The target is a glutaredoxin family protein from Alkalicoccobacillus: MLITFYSKENCSLCEKGLQIIDQLKETYSFDCKIVDIYKDDELLEKYMIRIPVVLVEDKVADEGILTYDKISHVIKSLQK

The starting design was a 92-residue helical minibinder: SPELDRMMFEYVLSVAEGKLEDVLERMGVEIGELSEEALEREMRRVIRTMVSQLGGRGVSSMEQFKAVLKTPEMQRLIPRLLQMIINKVLNQ

Computed backbone of the complex, before any changes:
């Protein structure tokens, strides 16, 4: 299971979101990829204001002010 | 609201147009190298996306919006978006 974390530098919401990812790792097994959107024009246009954005596989699980429960719900829904 | 979204759009468009010359100069691009119609179309499209995303983040007044635009993050974002737009138009 791959989780993608769309982020940028100097982002306090991103730092808080990564703490939630660390908490999720206590319960779930997944790989996590952190992506800086400023390095890719298509990602920047798509996510410029929305960050942080968390994908579980290819599904958006949560964005902005992240919550454990929203991301956990999507992880569970994809673990069949 | 639609009225707030339109006001935010016009404000950002005005700010972006005011920065366009400086961004072109930094990129070494002459305005004559660009389709003005394509540039305007792409600027409007990207700005609508930005305004839509700001609305989704709970920006609910022009006073709040202008304050957000004054932040260092937004001051860096607008020139970066202009650079992206110019590159896209150059590749058309």
């Amino acid at each position: 299971m791959l989780i993608t974390f769309y982020s940028k530098e100097n982002c306090s919401l991103c730092e808080k979101g990564l703490q939630i990812i660390d908490q999720l790792k206590e319960t779930y097994s997944f790989d996590c990829k952190i992506v800086d959107i400023y390095k890719d024009d298509e990602l920047l246009e798509k996510y410029m204001i929305r960050i942080p954005v968390v994908l579980v596989e290819d599904k958006v699980a949560d964005e902005g002010i992240l919550t454990y429960d929203k991301i956990s719900h999507v992880i569970k829904s994809l673990q069949k | 609201s639609p009225e707030l979204d339109r006001m935010m759009f016009e404000y950002v468009l005005s700010v972006a147009e005011g920065k366009l010359e400086d961004v072109l100069e930094r990129m070494g691009v002459e305005i004559g190298e660009l389709s003005e119609e394509a540039l305007e179309r792409e600027m409007r499209r990207v700005i609508r996306t930005m305004v839509s995303q700001l609305g989704g983040r709970g920006v609910s007044s022009m006073e709040q919006f202008k304050a957000v635009l004054k932040t260092p993050e937004m001051q860096r974002l607008i020139p970066r978006l202009l650079q992206m737009i110019i590159n896209k138009v150059l590749n058309q």

The site centred on the target's hydrophobic Met48 and Ile49, with Tyr38, Leu44 and the charged Lys8, Asp41 and Glu45 around them. Binder helices 2 and 4 covered this patch, and helix 2 also hydrogen-bonded to the target backbone. Nothing was measured, so every structure and effect described here is a computed prediction. Each trial was built on and compared with the reference, meaning the best design up to that point.

## Trial 1: Gln53→Trp/Met84→Arg

Gln53→Trp/Met84→Arg came out far behind the starting design in the prediction. Binder Gln53 had hydrogen-bonded to the backbone of target Lys46 and Ile49, while Met84 lay against target Asp41 and Glu45. The variant could not be placed reliably. A bulky indole probably could not reproduce glutamine's bonds, but either mutation may have been responsible.

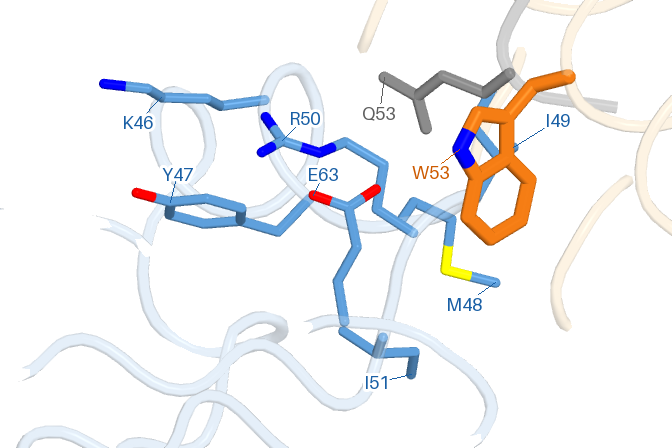
Gln53→Trp near target Lys46, Ile49 and Arg50, with the old side chain gray, the new one orange and target residues blue. Throughout, dashed lines are the polar contacts of just the one model drawn; some don't hold up in repeat predictions, and the text doesn't count them.

## Trial 2: Thr49→Tyr/Leu54→Thr

Thr49→Tyr/Leu54→Thr was predicted to weaken binding greatly. In the reference, binder Thr49 rested on target Met48 and Leu54 on target Ile49; the variant had no dependable binding mode. Tyrosine may have crowded the patch, or the small, polar threonine may have left it poorly covered.

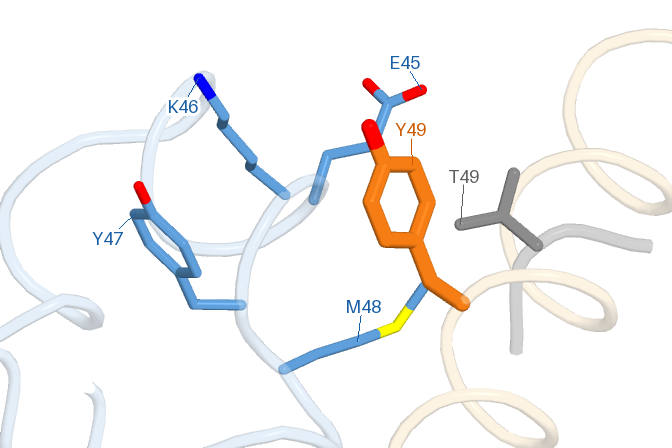
Thr49→Tyr, overlaid on the earlier design's pose, beside target Glu45 and Met48.

## Trial 3: Arg45→Ser/Gln53→Lys

The prediction put Arg45→Ser/Gln53→Lys far behind. Binder Arg45 had formed a salt bridge with target Glu45, which serine cannot do, and lysine lacks the amide with which Gln53 held the target backbone. The variant's placement was uncertain, so both explanations remained inferences.

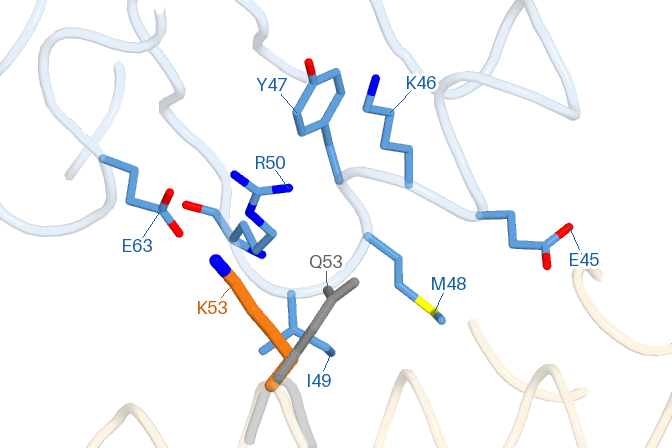
Gln53→Lys, overlaid on the earlier design's pose, near target Lys46, Ile49 and Arg50.

## Trial 4: Glu73→Asp

Glu73→Asp was predicted to strengthen binding and was carried into the reference. Binder Glu73 had both leaned against target Lys8 and formed a salt bridge with it. Aspartate, one methylene shorter, kept only the salt bridge. It may have held the same charge pair with less flexibility to give up.

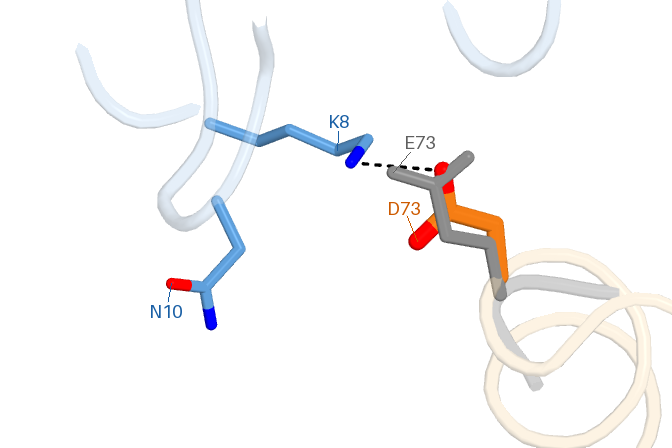
Glu73→Asp beside target Lys8 and Asn10.

## Trial 5: Met84→Lys

Met84→Lys was predicted to be very harmful. A positive charge might seem suited to target Asp41 and Glu45, which the methionine touched, yet no trustworthy complex emerged. The position may be enclosed enough that stripping water from a lysine costs more than the nearby acids repay.

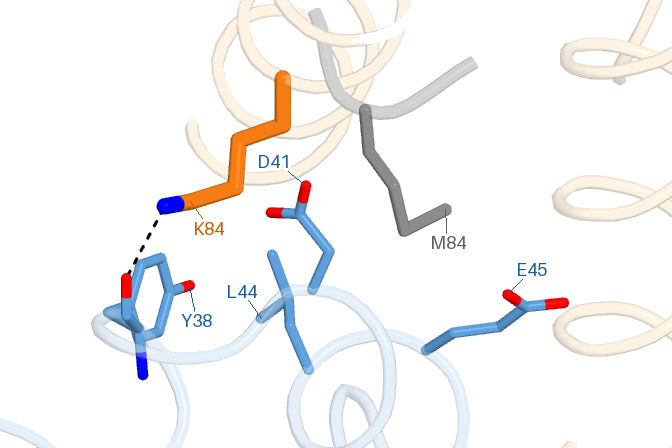
Met84→Lys among target Tyr38, Asp41, Leu44 and Glu45.

## Trial 6: Lys88→Tyr

With Lys88→Tyr, the design came out behind in the prediction. Neither side chain made a lasting contact with the target, so the contacts did not explain the result. Losing a positive charge near target Glu45 was one possible cause.

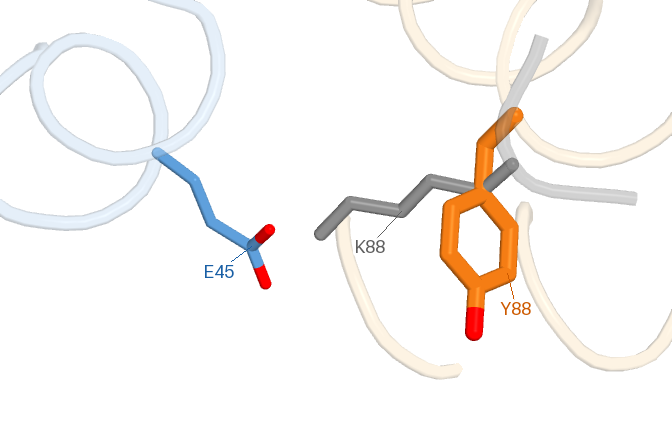
Lys88→Tyr with target Glu45.

## Trial 7: Arg76→Gln/Lys88→Arg

Arg76→Gln/Lys88→Arg came out ahead in the prediction, and both mutations were kept. Binder Arg76 had only grazed target Glu9 and Tyr38, whereas Gln76 hydrogen-bonded to target Lys8 and sat against Tyr38. Binder Arg88 gained a salt bridge to target Glu45. Removing a positive charge near target Lys8 or adding arginine's longer reach could have helped, and this trial did not separate them.

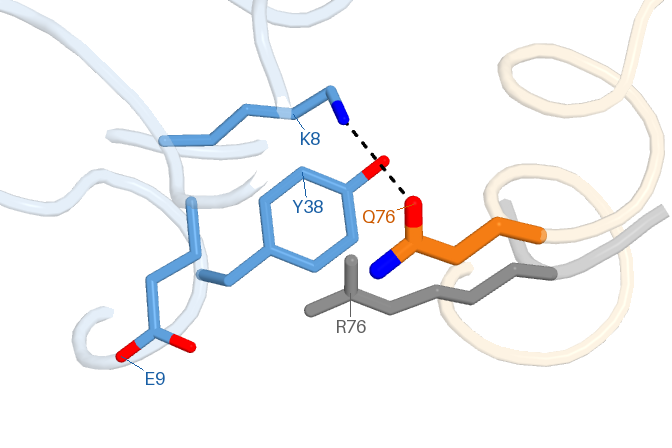
Arg76→Gln beside target Lys8, Glu9 and Tyr38.

## Trial 8: Phe9→Val/Phe65→Leu

Phe9→Val/Phe65→Leu was predicted to be helpful, and this variant became the reference. These binder positions, in helices 1 and 3, had no persistent target contact before or after. Smaller side chains may have let the helices settle differently, but the contacts offered no explanation.

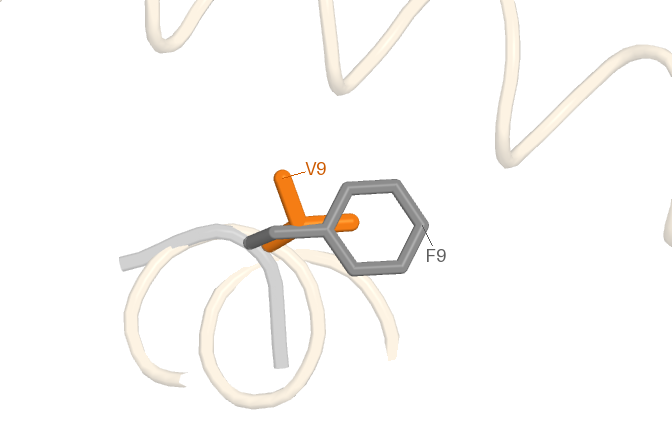
Phe9→Val, with no target residue near enough to be drawn.

## Trial 9: Met84→Lys

Met84→Lys, tried on the updated reference, fell far behind in the prediction. This time the lysine could be placed: it lay against target Asp41 and Glu45 and formed a salt bridge with the latter. That new charge pair apparently could not make up for losing methionine's nonpolar side chain.

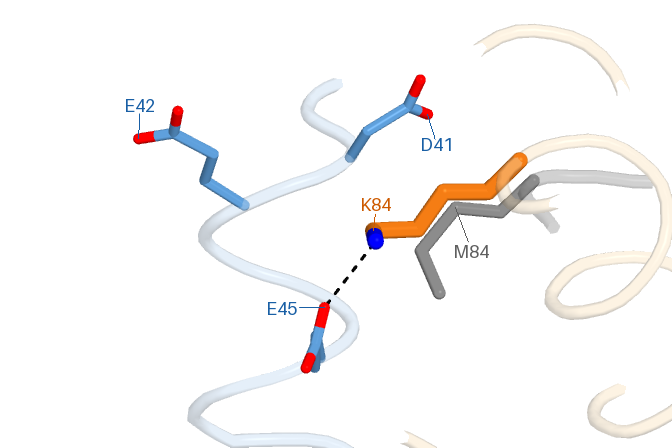
Met84→Lys with target Asp41, Glu42 and Glu45.

## Trial 10: Met50→Phe/Arg57→Glu

Met50→Phe/Arg57→Glu was predicted to weaken binding sharply. Binder Phe50 kept methionine's contacts with target Met48 and Ile49, and binder Gln53 newly touched Met48. Glu57, however, lost arginine's hydrogen bonds to the backbone of target Ile49, Arg50 and Ile51, and brought a negative charge close to target Glu63. The charge reversal was the likelier cause, though it was not tested alone.

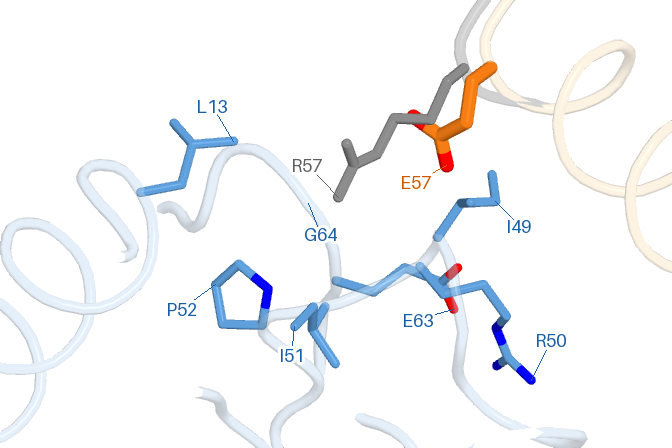
Arg57→Glu near target Ile49, Arg50, Ile51 and Glu63.

## Trial 11: Arg45→Leu

Arg45→Leu was predicted to be harmless, but it brought no gain and the reference stayed. The salt bridge to target Glu45 disappeared, and leucine made no stable contact in its place. The bridge seemed dispensable, perhaps because binder Arg88 also paired with that glutamate.

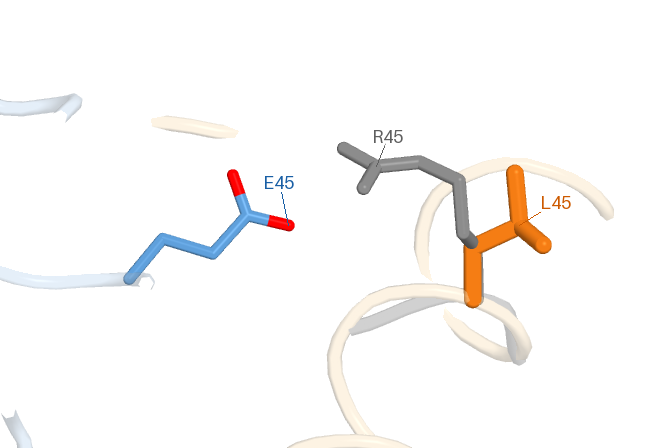
Arg45→Leu with target Glu45.

## Trial 12: Gln53→His/Arg80→Trp

Gln53→His/Arg80→Trp came out far behind in the prediction. Binder His53 touched target Met48, Ile49 and Arg50 but lost the backbone hydrogen bonds, which in this reference reached target Glu45, Lys46 and Ile49. Binder Trp80 still met target Tyr38, but lost arginine's hydrogen bond to that residue's backbone, its contact with target Leu44 and its salt bridge to target Asp41. A hydrogen bond from binder Gln76 to target Lys8, absent from the reference by then, reappeared. Ring packing was probably a poor substitute for polar bonds at one or both positions.

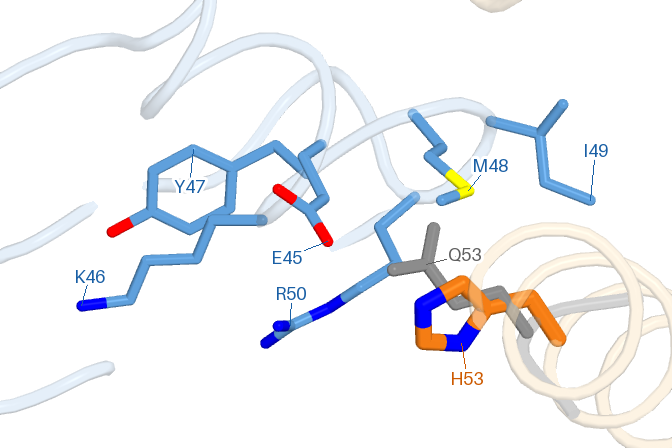
Gln53→His beside target Glu45 through Arg50.

## Trial 13: Arg88→Lys

The reversion Arg88→Lys came out level in the prediction, so the reference kept arginine. The salt bridge to target Glu45 was lost at no evident cost. This hinted that Arg76→Gln mattered more in trial 7, although the background had since changed.

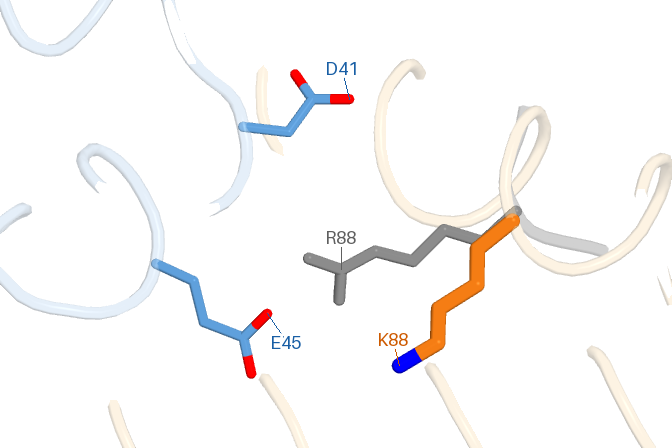
Arg88→Lys with target Asp41 and Glu45.

## Trial 14: Thr49→Arg

Thr49→Arg left predicted binding about the same and was not kept. The arginine preserved threonine's contact with target Met48, lay along target Glu45 and formed a salt bridge with it, while binder Gln53 also reached Met48. Another partner for that glutamate seemed to add little.

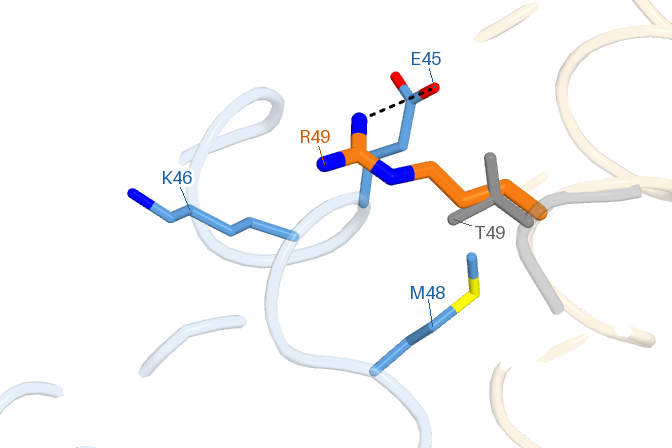
Thr49→Arg beside target Glu45, Lys46 and Met48.

## Trial 15: Arg26→Glu

Arg26→Glu was predicted to be neutral, leaving the reference unchanged. This position in binder helix 1 did not engage the target with either residue, which probably explains why even a charge reversal was tolerated.

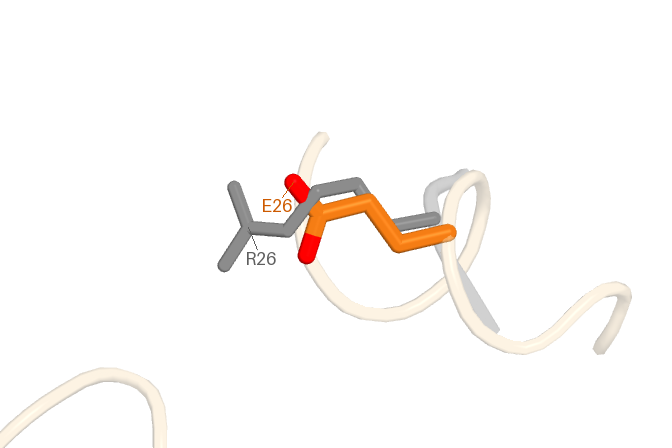
Arg26→Glu, with no target residue within drawing range.

## Trial 16: Leu77→Met

Leu77→Met was predicted to weaken binding and was dropped. Binder Leu77 sat against target Met48, and methionine touched target Ile49 as well. The wider contact did not account for the result; the branched, less flexible leucine may simply have fitted better.

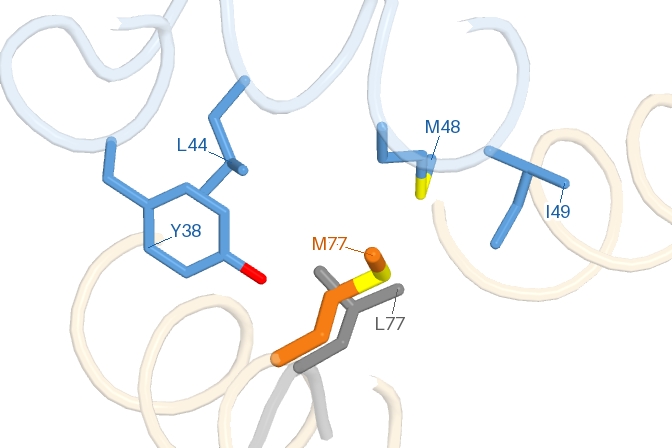
Leu77→Met among target Tyr38, Leu44, Met48 and Ile49.

## The final design and what the target wants

The best design overall was the reference from trial 8: SPELDRMMVEYVLSVAEGKLEDVLERMGVEIGELSEEALEREMRRVIRTMVSQLGGRGVSSMEQLKAVLKTPDMQQLIPRLLQMIINRVLNQ

It carried Phe9→Val/Phe65→Leu/Glu73→Asp/Arg76→Gln/Lys88→Arg and came out far ahead of the start in the prediction, with a confidently modelled interface.

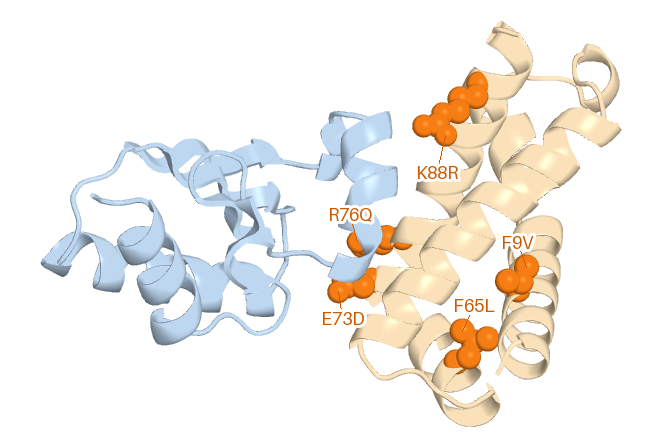
The whole final complex, with the target pale blue, the binder pale orange and side chains that differ from the start as orange spheres.

The predictions favored a nonpolar cover over target Leu44, Met48 and Ile49, supplied by binder Met50, Leu54, Met74, Leu77 and Leu81, with leucine preferred to methionine at 77. Around it, they favored side chains that hydrogen-bond to the target backbone: binder Gln53, Arg57 and Arg80. Every variant that replaced one of these three fell far behind, though always alongside a second mutation.

They also favored aspartate at binder position 73, facing target Lys8, and uncharged methionine at 84. Binder Gln76 with Arg88, and Val9 with Leu65, were favored as pairs. Individual salt bridges to target Glu45 from binder positions 45, 49 or 88 made little difference. The changes to avoid, by these predictions, were a positive charge at 84, tyrosine at 88 and, less certainly, an acid at 57 or an aromatic ring in place of a backbone-binding side chain.